Scientist: The target is a SPOR domain-containing protein from Eubacteriales. The site is mostly strands and loops, faced by helices 1 and 3 of a 77-residue minibinder.

Target: MPGSKVTDDGYVRGYYFKIPKDASDRRLTQININGGDYHVFGIRLGDSVEQAAEKLKQRGYKRTKSMEDIYREGIHRTRFQKELVIIDLQTEMNSQIIKGISVLTDYP

Starting binder: MSARTRRQLRELEEQRSVIANVVEQVLRHRLSKRAAARLLRRAERFYERYVRAFLRGRLSFEETWQRIDQAFERALQ

Co-folded model of the target and the binder:
């Protein structure tokens, strides 16, 4: 069974893990948006991080530390969190233009 | 109702809100507005059922979270 599924247009990918590790089924734990006209709460690819921050703040999200993406050279992530929900905004280094959005669950 | 339970309900509602937002858009790329709305509403009814079971102590928080994910994932099938 694959650990991820992607939409027919190739722009939205869901990732599935067993949580807890001994679970009988995998759970959807992360959604990545890498193209198309998709949005998360009105935040779209092509928006600036500052535009997105304003929208997320209005919804109760708090910005945490921005970080260089450990899996992709030249990609920077700006992270927002509310309760257990994390939204990462991906940009190129030295850019404020969003090229990817990830929605994740922060399980301890 | 305890403060812990109130926090957990807020977490479940935020999960539902985020996943419903994305799932609706995915469905609208494949289906009419009406067909997408029907599938999404079915998932929302499951959410309501699972939250009630959680509040009655029949599901743990983690089980409830899993059932919500499954309900919205099924709408994509």
């Amino acid at each position: 069974m694959p650990g991820s599924k992607v939409t027919d247009d190739g722009y939205v990918r869901g990732y599935y893990f067993k949580i807890p590790k001994d679970a009988s089924d995998r759970r959807l734990t992360q959604i990545n948006i890498n193209g198309g006209d998709y949005h998360v709460f009105g935040i779209r690819l092509g928006d600036s991080v500052e535009q997105a921050a304003e929208k997320l703040k209005q919804r109760g999200y708090k910005r945490t530390k921005s970080m260089e993406d450990i899996y992709r050279e030249g990609i920077h992530r700006t992270r927002f969190q509310k309760e257990l929900v994390i939204i990462d905004l991906q940009t190129e280094m030295n850019s404020q233009i969003i090229k990817g959005i990830s929605v994740l669950t922060d399980y301890p | 109702m305890s403060a812990r339970t109130r926090r957990q309900l807020r977490e479940l509602e935020e999960q539902r809100s985020v996943i419903a937002n994305v799932v609706e858009q995915v469905l609208r790329h494949r289906l009419s507005k009406r067909a997408a709305a029907r599938l999404l509403r079915r998932a929302e009814r499951f959410y309501e059922r699972y939250v009630r079971a959680f509040l009655r102590g029949r599901l743990s928080f983690e089980e409830t979270w899993q059932r919500i994910d499954q309900a919205f994932e099924r709408a994509l099938q």

Colleague: Every structure and binding outcome here is computed; none is measured.

Scientist: Take F61D/E73K. Binder Phe61 rests on target Leu84, and binder Glu73 bonds with target Lys5 and Tyr16. Can this variant out-bind the start?

Colleague: No, it is predicted to fall far short, with no reliable pose. Lost hydrophobic packing and charge repulsion could both contribute.

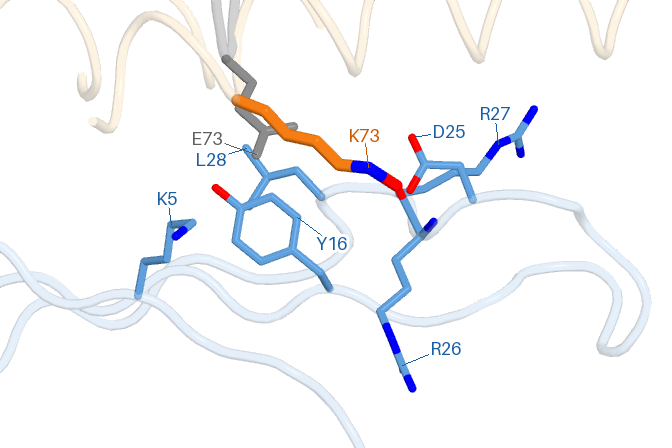
E73K near target Lys5 and Tyr16, with the old side chain gray, the new orange and target residues blue. Throughout, dashed lines are the polar contacts of just the one model drawn; the discussion ignores those that don't recur across predictions.

Scientist: Binder Val18 contacts target Phe41 and Val103, while binder Asn21 hydrogen-bonds to Phe41's backbone. True or false: V18M/N21D would favor binding.

Colleague: False; predicted binding suffers greatly, and placement is uncertain. Methionine may crowd the site, and aspartate's side chain cannot donate a hydrogen bond.

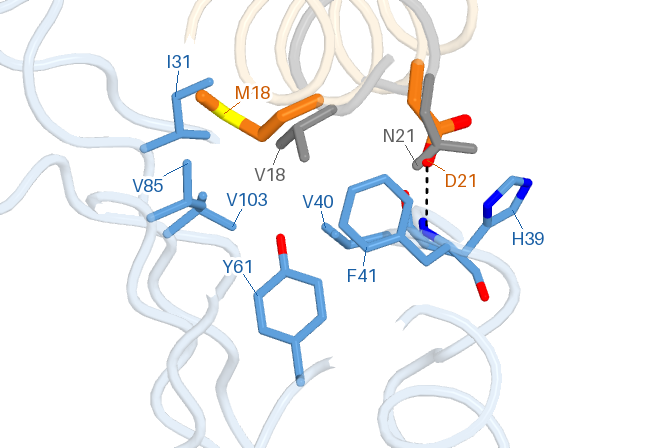
V18M/N21D near target Phe41 and Val103.

Scientist: Q15H/N21W replaces that asparagine and binder Gln15, which grazes target Val85. Stronger or weaker?

Colleague: Weaker in the prediction, without a dependable pose. Tryptophan probably cannot reproduce the backbone bond.

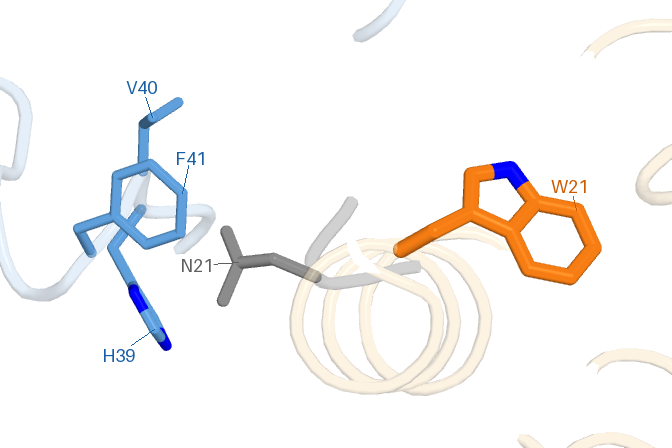
N21W, overlaid on the earlier pose, near target Phe41.

Scientist: Binder Ile19 skims target Leu28, and binder Val26 meets target Thr7. What affinity change is expected for I19Q/V26P?

Colleague: A large decrease, with no convincing complex. Proline may disrupt helix 1.

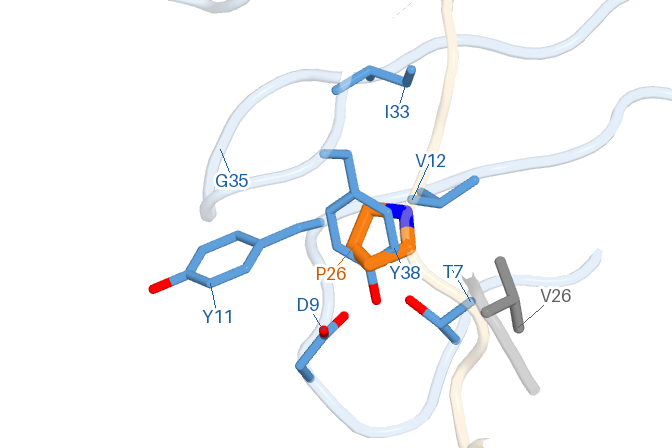
V26P, overlaid on the earlier pose, near target Thr7 and Val12.

Scientist: Binder Glu14 hydrogen-bonds to target Tyr61 and salt-bridges target Lys82; binder Glu62 brushes target Arg27. Does E14Y/E62T tighten or loosen the modelled complex?

Colleague: It loosens it greatly, leaving the pose unresolved. Losing the salt bridge is a plausible cause.

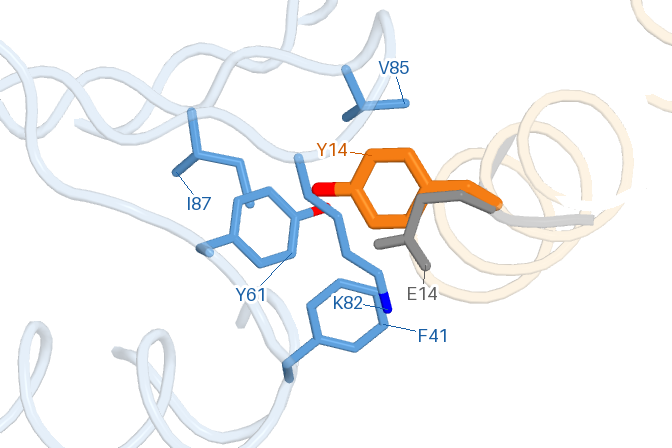
E14Y, overlaid on the earlier pose, near target Tyr61 and Lys82.

Scientist: E14K/D69Y changes the same Glu14, plus binder Asp69, which just reaches target Arg27 and Leu28. Would that make the binder better?

Colleague: Probably not; it looks far worse in the model, with no settled placement. The new lysine may repel target Lys82.

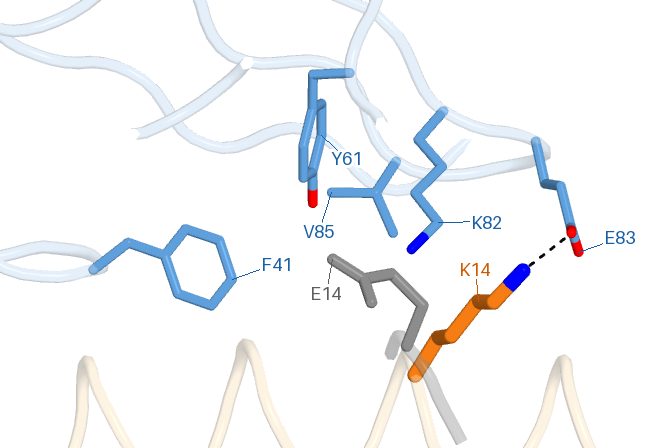
E14K near target Tyr61 and Lys82.

Scientist: Binder Glu11 lies against target Glu83 and Leu84, and binder Ser17 hydrogen-bonds to target Arg59. Can E11Q/S17E out-bind the start?

Colleague: Yes, by a wide predicted margin. Binder Gln11 keeps the packing without the like-charge pairing, while binder Glu17 salt-bridges target Arg59 and contacts target Phe41. Either could explain the gain. This becomes the working design.

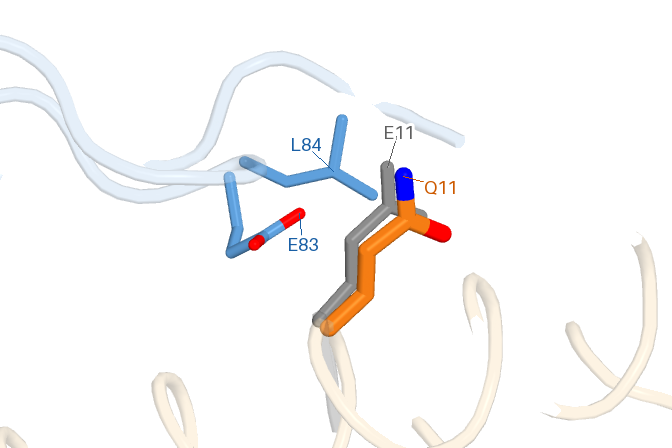
E11Q beside target Glu83 and Leu84.

Scientist: Binder Glu14 still holds target Tyr61 and Lys82, and binder Glu62 grazes target Arg27. True or false: E14K/E62P would favor binding over the working design.

Colleague: False; predicted binding drops sharply, and no clear pose emerges. Charge reversal and a proline in helix 3 are both suspects.

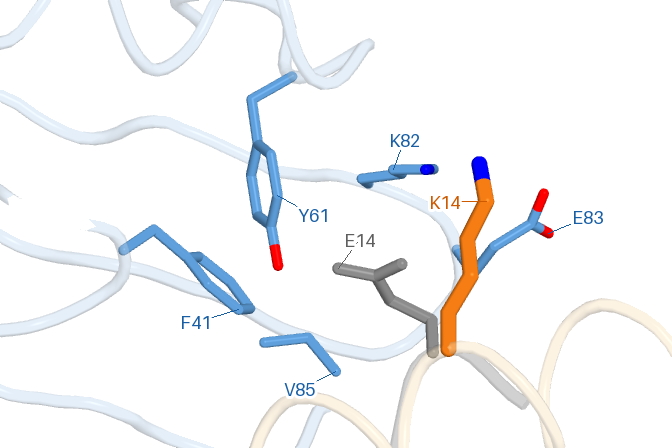
E14K, overlaid on the earlier pose, near target Lys82.

Scientist: Binder Gln11 contacts target Glu83 and Leu84; binder His29 hydrogen-bonds to target Asp37 and leans on target Tyr38. Is Q11K/H29K stronger or weaker?

Colleague: Much weaker, as modelled, with no trustworthy pose. Lysines near acids sound attractive, but histidine's shape may matter more.

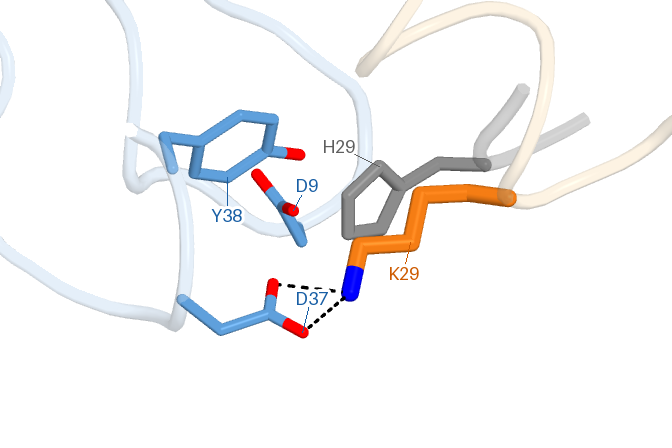
H29K near target Asp37 and Tyr38.

Scientist: Binder Ile19 brushes target Leu28, and binder Gln66 rests against target Arg27. What affinity change is expected for I19L/Q66R?

Colleague: An increase, so both join the working design. Binder Leu19 grazes target Leu28 and Ile31, and binder Arg10 gains packing against target Glu83. Yet binder Arg66 sits against the like-charged Arg27, so the contacts don't readily explain it.

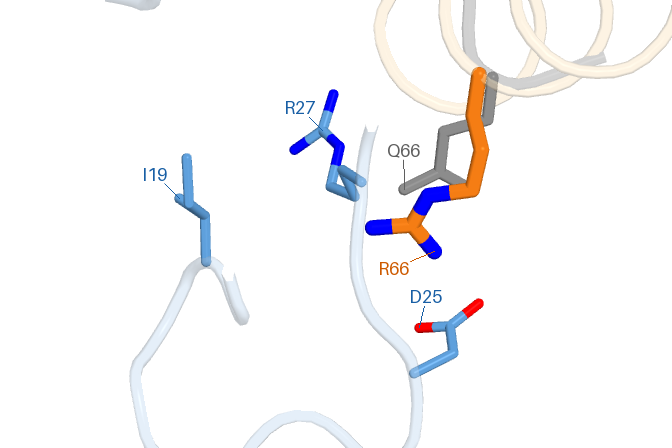
Q66R near target Asp25 and Arg27.

Scientist: Binder Val22 lightly touches target Val12 and Ile31, and binder His29 engages target Asp37 and Tyr38. Does V22A/H29R tighten or loosen the modelled complex?

Colleague: It loosens it severely, leaving placement uncertain. Arginine may fit poorly, or alanine may leave a gap.

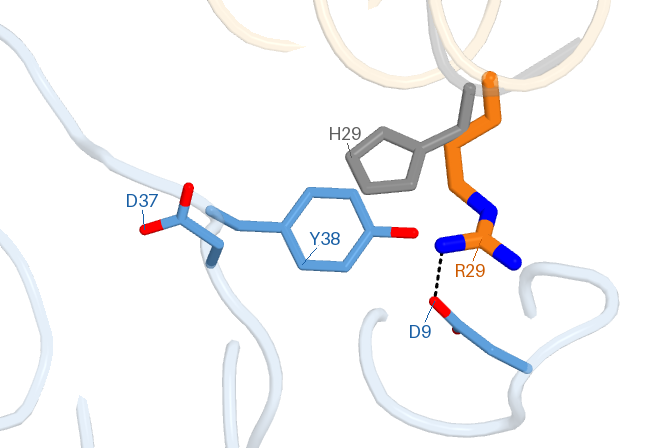
H29R near target Asp37 and Tyr38.

Scientist: Binder Asn21 bonds to target Phe41's backbone, and binder Arg66 contacts target Arg27. Would N21L/R66M improve the binder?

Colleague: Probably not; the prediction is worse. Binder Leu21 lies along target His39, Val40 and Phe41, and binder Met66 still meets Arg27. That packing may not repay the lost hydrogen bond, and binder Glu17 also loses contact with Phe41.

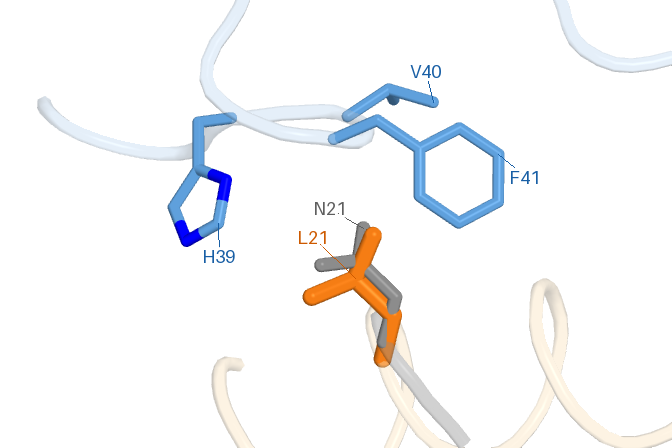
N21L beside target His39, Val40 and Phe41.

Scientist: Binder Asp69 skims target Leu28, while binder Glu73 bonds with target Lys5 and Tyr16. Can D69E/E73D out-bind the working design?

Colleague: Yes, it is predicted to, and both substitutions are kept. The longer binder Glu69 salt-bridges target Arg27 and contacts Leu28. Binder Asp73 keeps the Tyr16 bond and also meets Leu28, while binder Gln77 hydrogen-bonds to Lys5. These gains apparently outweigh the salt bridges lost from binder positions 73 and 62.

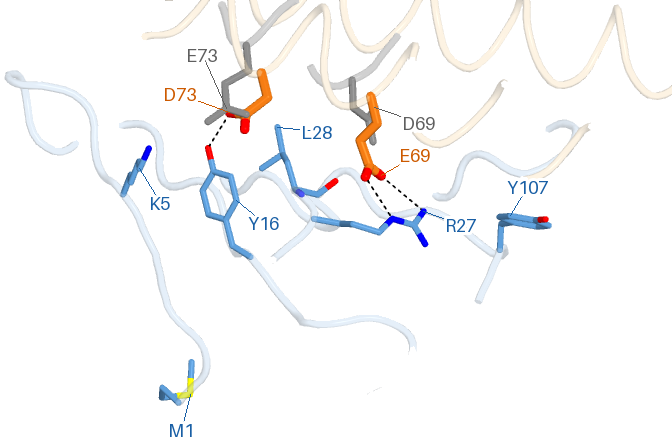
D69E/E73D near target Tyr16, Arg27 and Leu28.

Scientist: Binder Val26 sits on target Thr7 and Val12; binder Glu62 has no consistent partner. True or false: V26A/E62A would favor binding.

Colleague: False; predicted binding is far poorer. Binder Ala26 only grazes target Thr7 and Tyr38, and binder Ala62 brushes target Pro108. Losing valine's bulk seems the likelier cause.

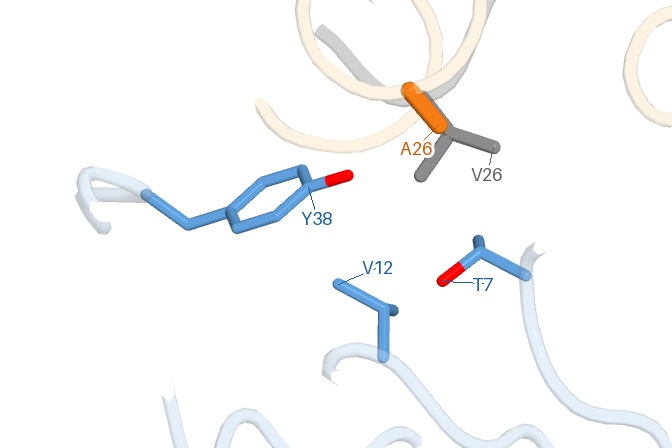
V26A near target Thr7, Val12 and Tyr38.

Scientist: Binder Gln25 hydrogen-bonds to target His39's backbone, and binder His29 to target Asp37; both contact target Tyr38. Is Q25H/H29K stronger or weaker?

Colleague: Far weaker by prediction, with no credible pose. Both bonds to this loop may be lost.

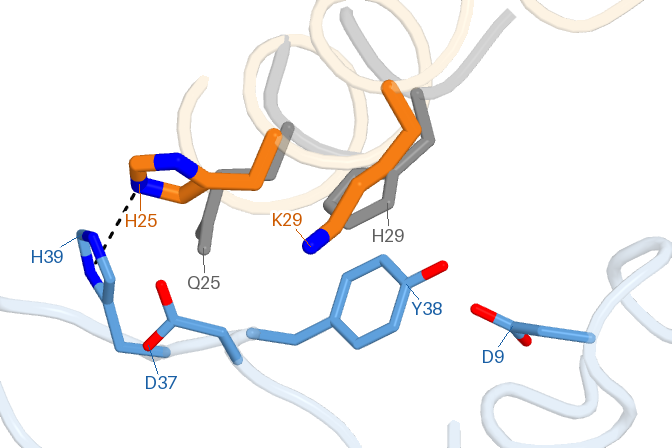
Q25H/H29K near target Asp37, Tyr38 and His39.

Scientist: Binder Arg10 salt-bridges target Glu83, and binder Gln11 touches target Glu83 and Leu84. What affinity change is expected for R10I/Q11L?

Colleague: A large decrease. Binder Ile10 finds no lasting contact, and binder Leu11 meets only Glu83. Hydrophobic side chains probably suit that acid poorly.

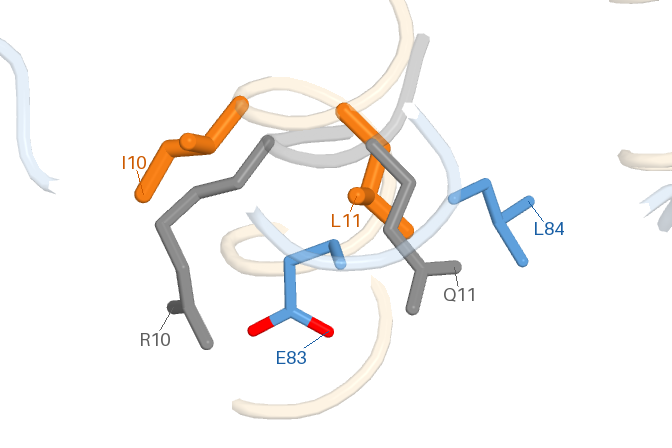
R10I/Q11L near target Glu83 and Leu84.

Scientist: Binder Gln25 engages target Tyr38 and His39, and binder Gln70 just reaches target Asp25. Does Q25S/Q70H tighten or loosen the modelled complex?

Colleague: Neither; it is about the same, so the working design stays. Binder Ser25 keeps the His39 backbone bond, perhaps the essential contact there, while binder His70 has no regular partner.

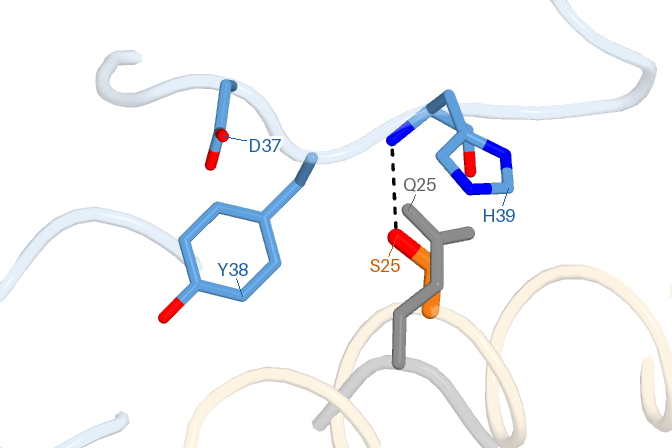
Q25S near target Tyr38 and His39.

Scientist: Binder Val18 nestles among target Phe41, Val85 and Val103, and binder Arg66 meets target Arg27. Would V18F/R66D make the binder better?

Colleague: Probably not; the prediction is far worse. The binder shifts, taking its Phe18 toward target Leu28 and Thr105 and its Asp66 to target His39. Binder Glu14 loses target Tyr61. Phenylalanine may be too large for valine's spot.

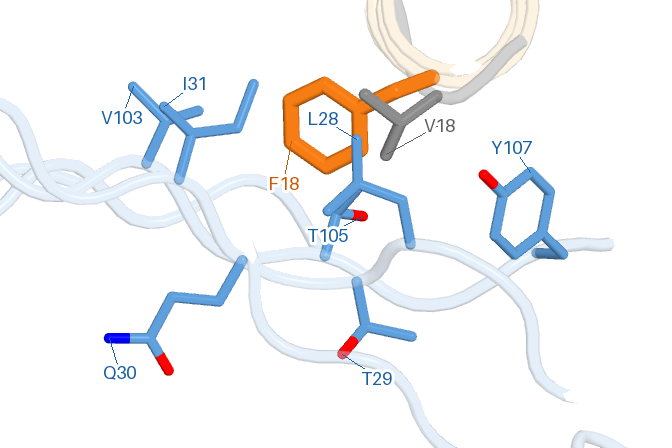
V18F near target Leu28, Val103 and Thr105, with the old binder overlaid on the new pose.

Scientist: Which design is best overall?

Colleague: The one carrying E11Q/S17E/I19L/Q66R/D69E/E73D, predicted to bind far better than the start, with a confidently modelled interface.

Final binder: MSARTRRQLRQLEEQREVLANVVEQVLRHRLSKRAAARLLRRAERFYERYVRAFLRGRLSFEETWRRIEQAFDRALQ

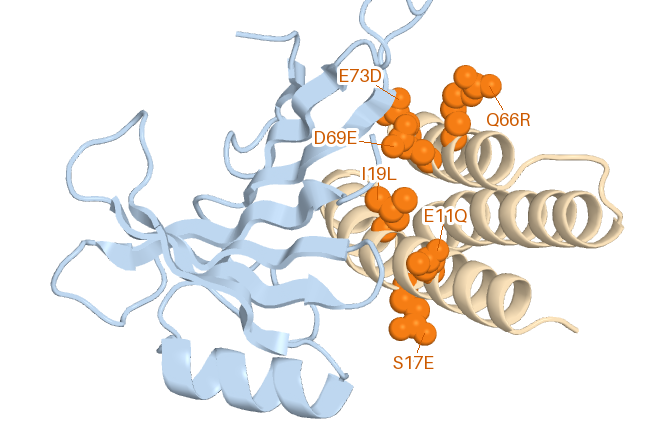
The final complex, with the target pale blue, the binder pale orange and substituted side chains as orange spheres.

Scientist: What does this target want from a binder?

Colleague: The substitutions come in pairs, so individual roles are inferred. On binder helix 1, the predictions favor matched charges: Arg10 and neutral Gln11 beside target Glu83, and glutamates at 14 and 17 facing target Lys82 and Arg59. They favor compact valines at binder positions 18, 22 and 26, and hydrogen bonds to the target's Asp37–Phe41 loop from binder Asn21, His29 and glutamine or serine at 25.

On helix 3, the favored design sets its aromatic Phe61 and Trp65 against target Leu84, its Arg66 and Glu69 against target Arg27, and its Asp73 against target Tyr16. The predictions argue against helical prolines, extra bulk at binder position 18, lysine at 14, long basic side chains at 29, and trading polar bonds for hydrophobic contact.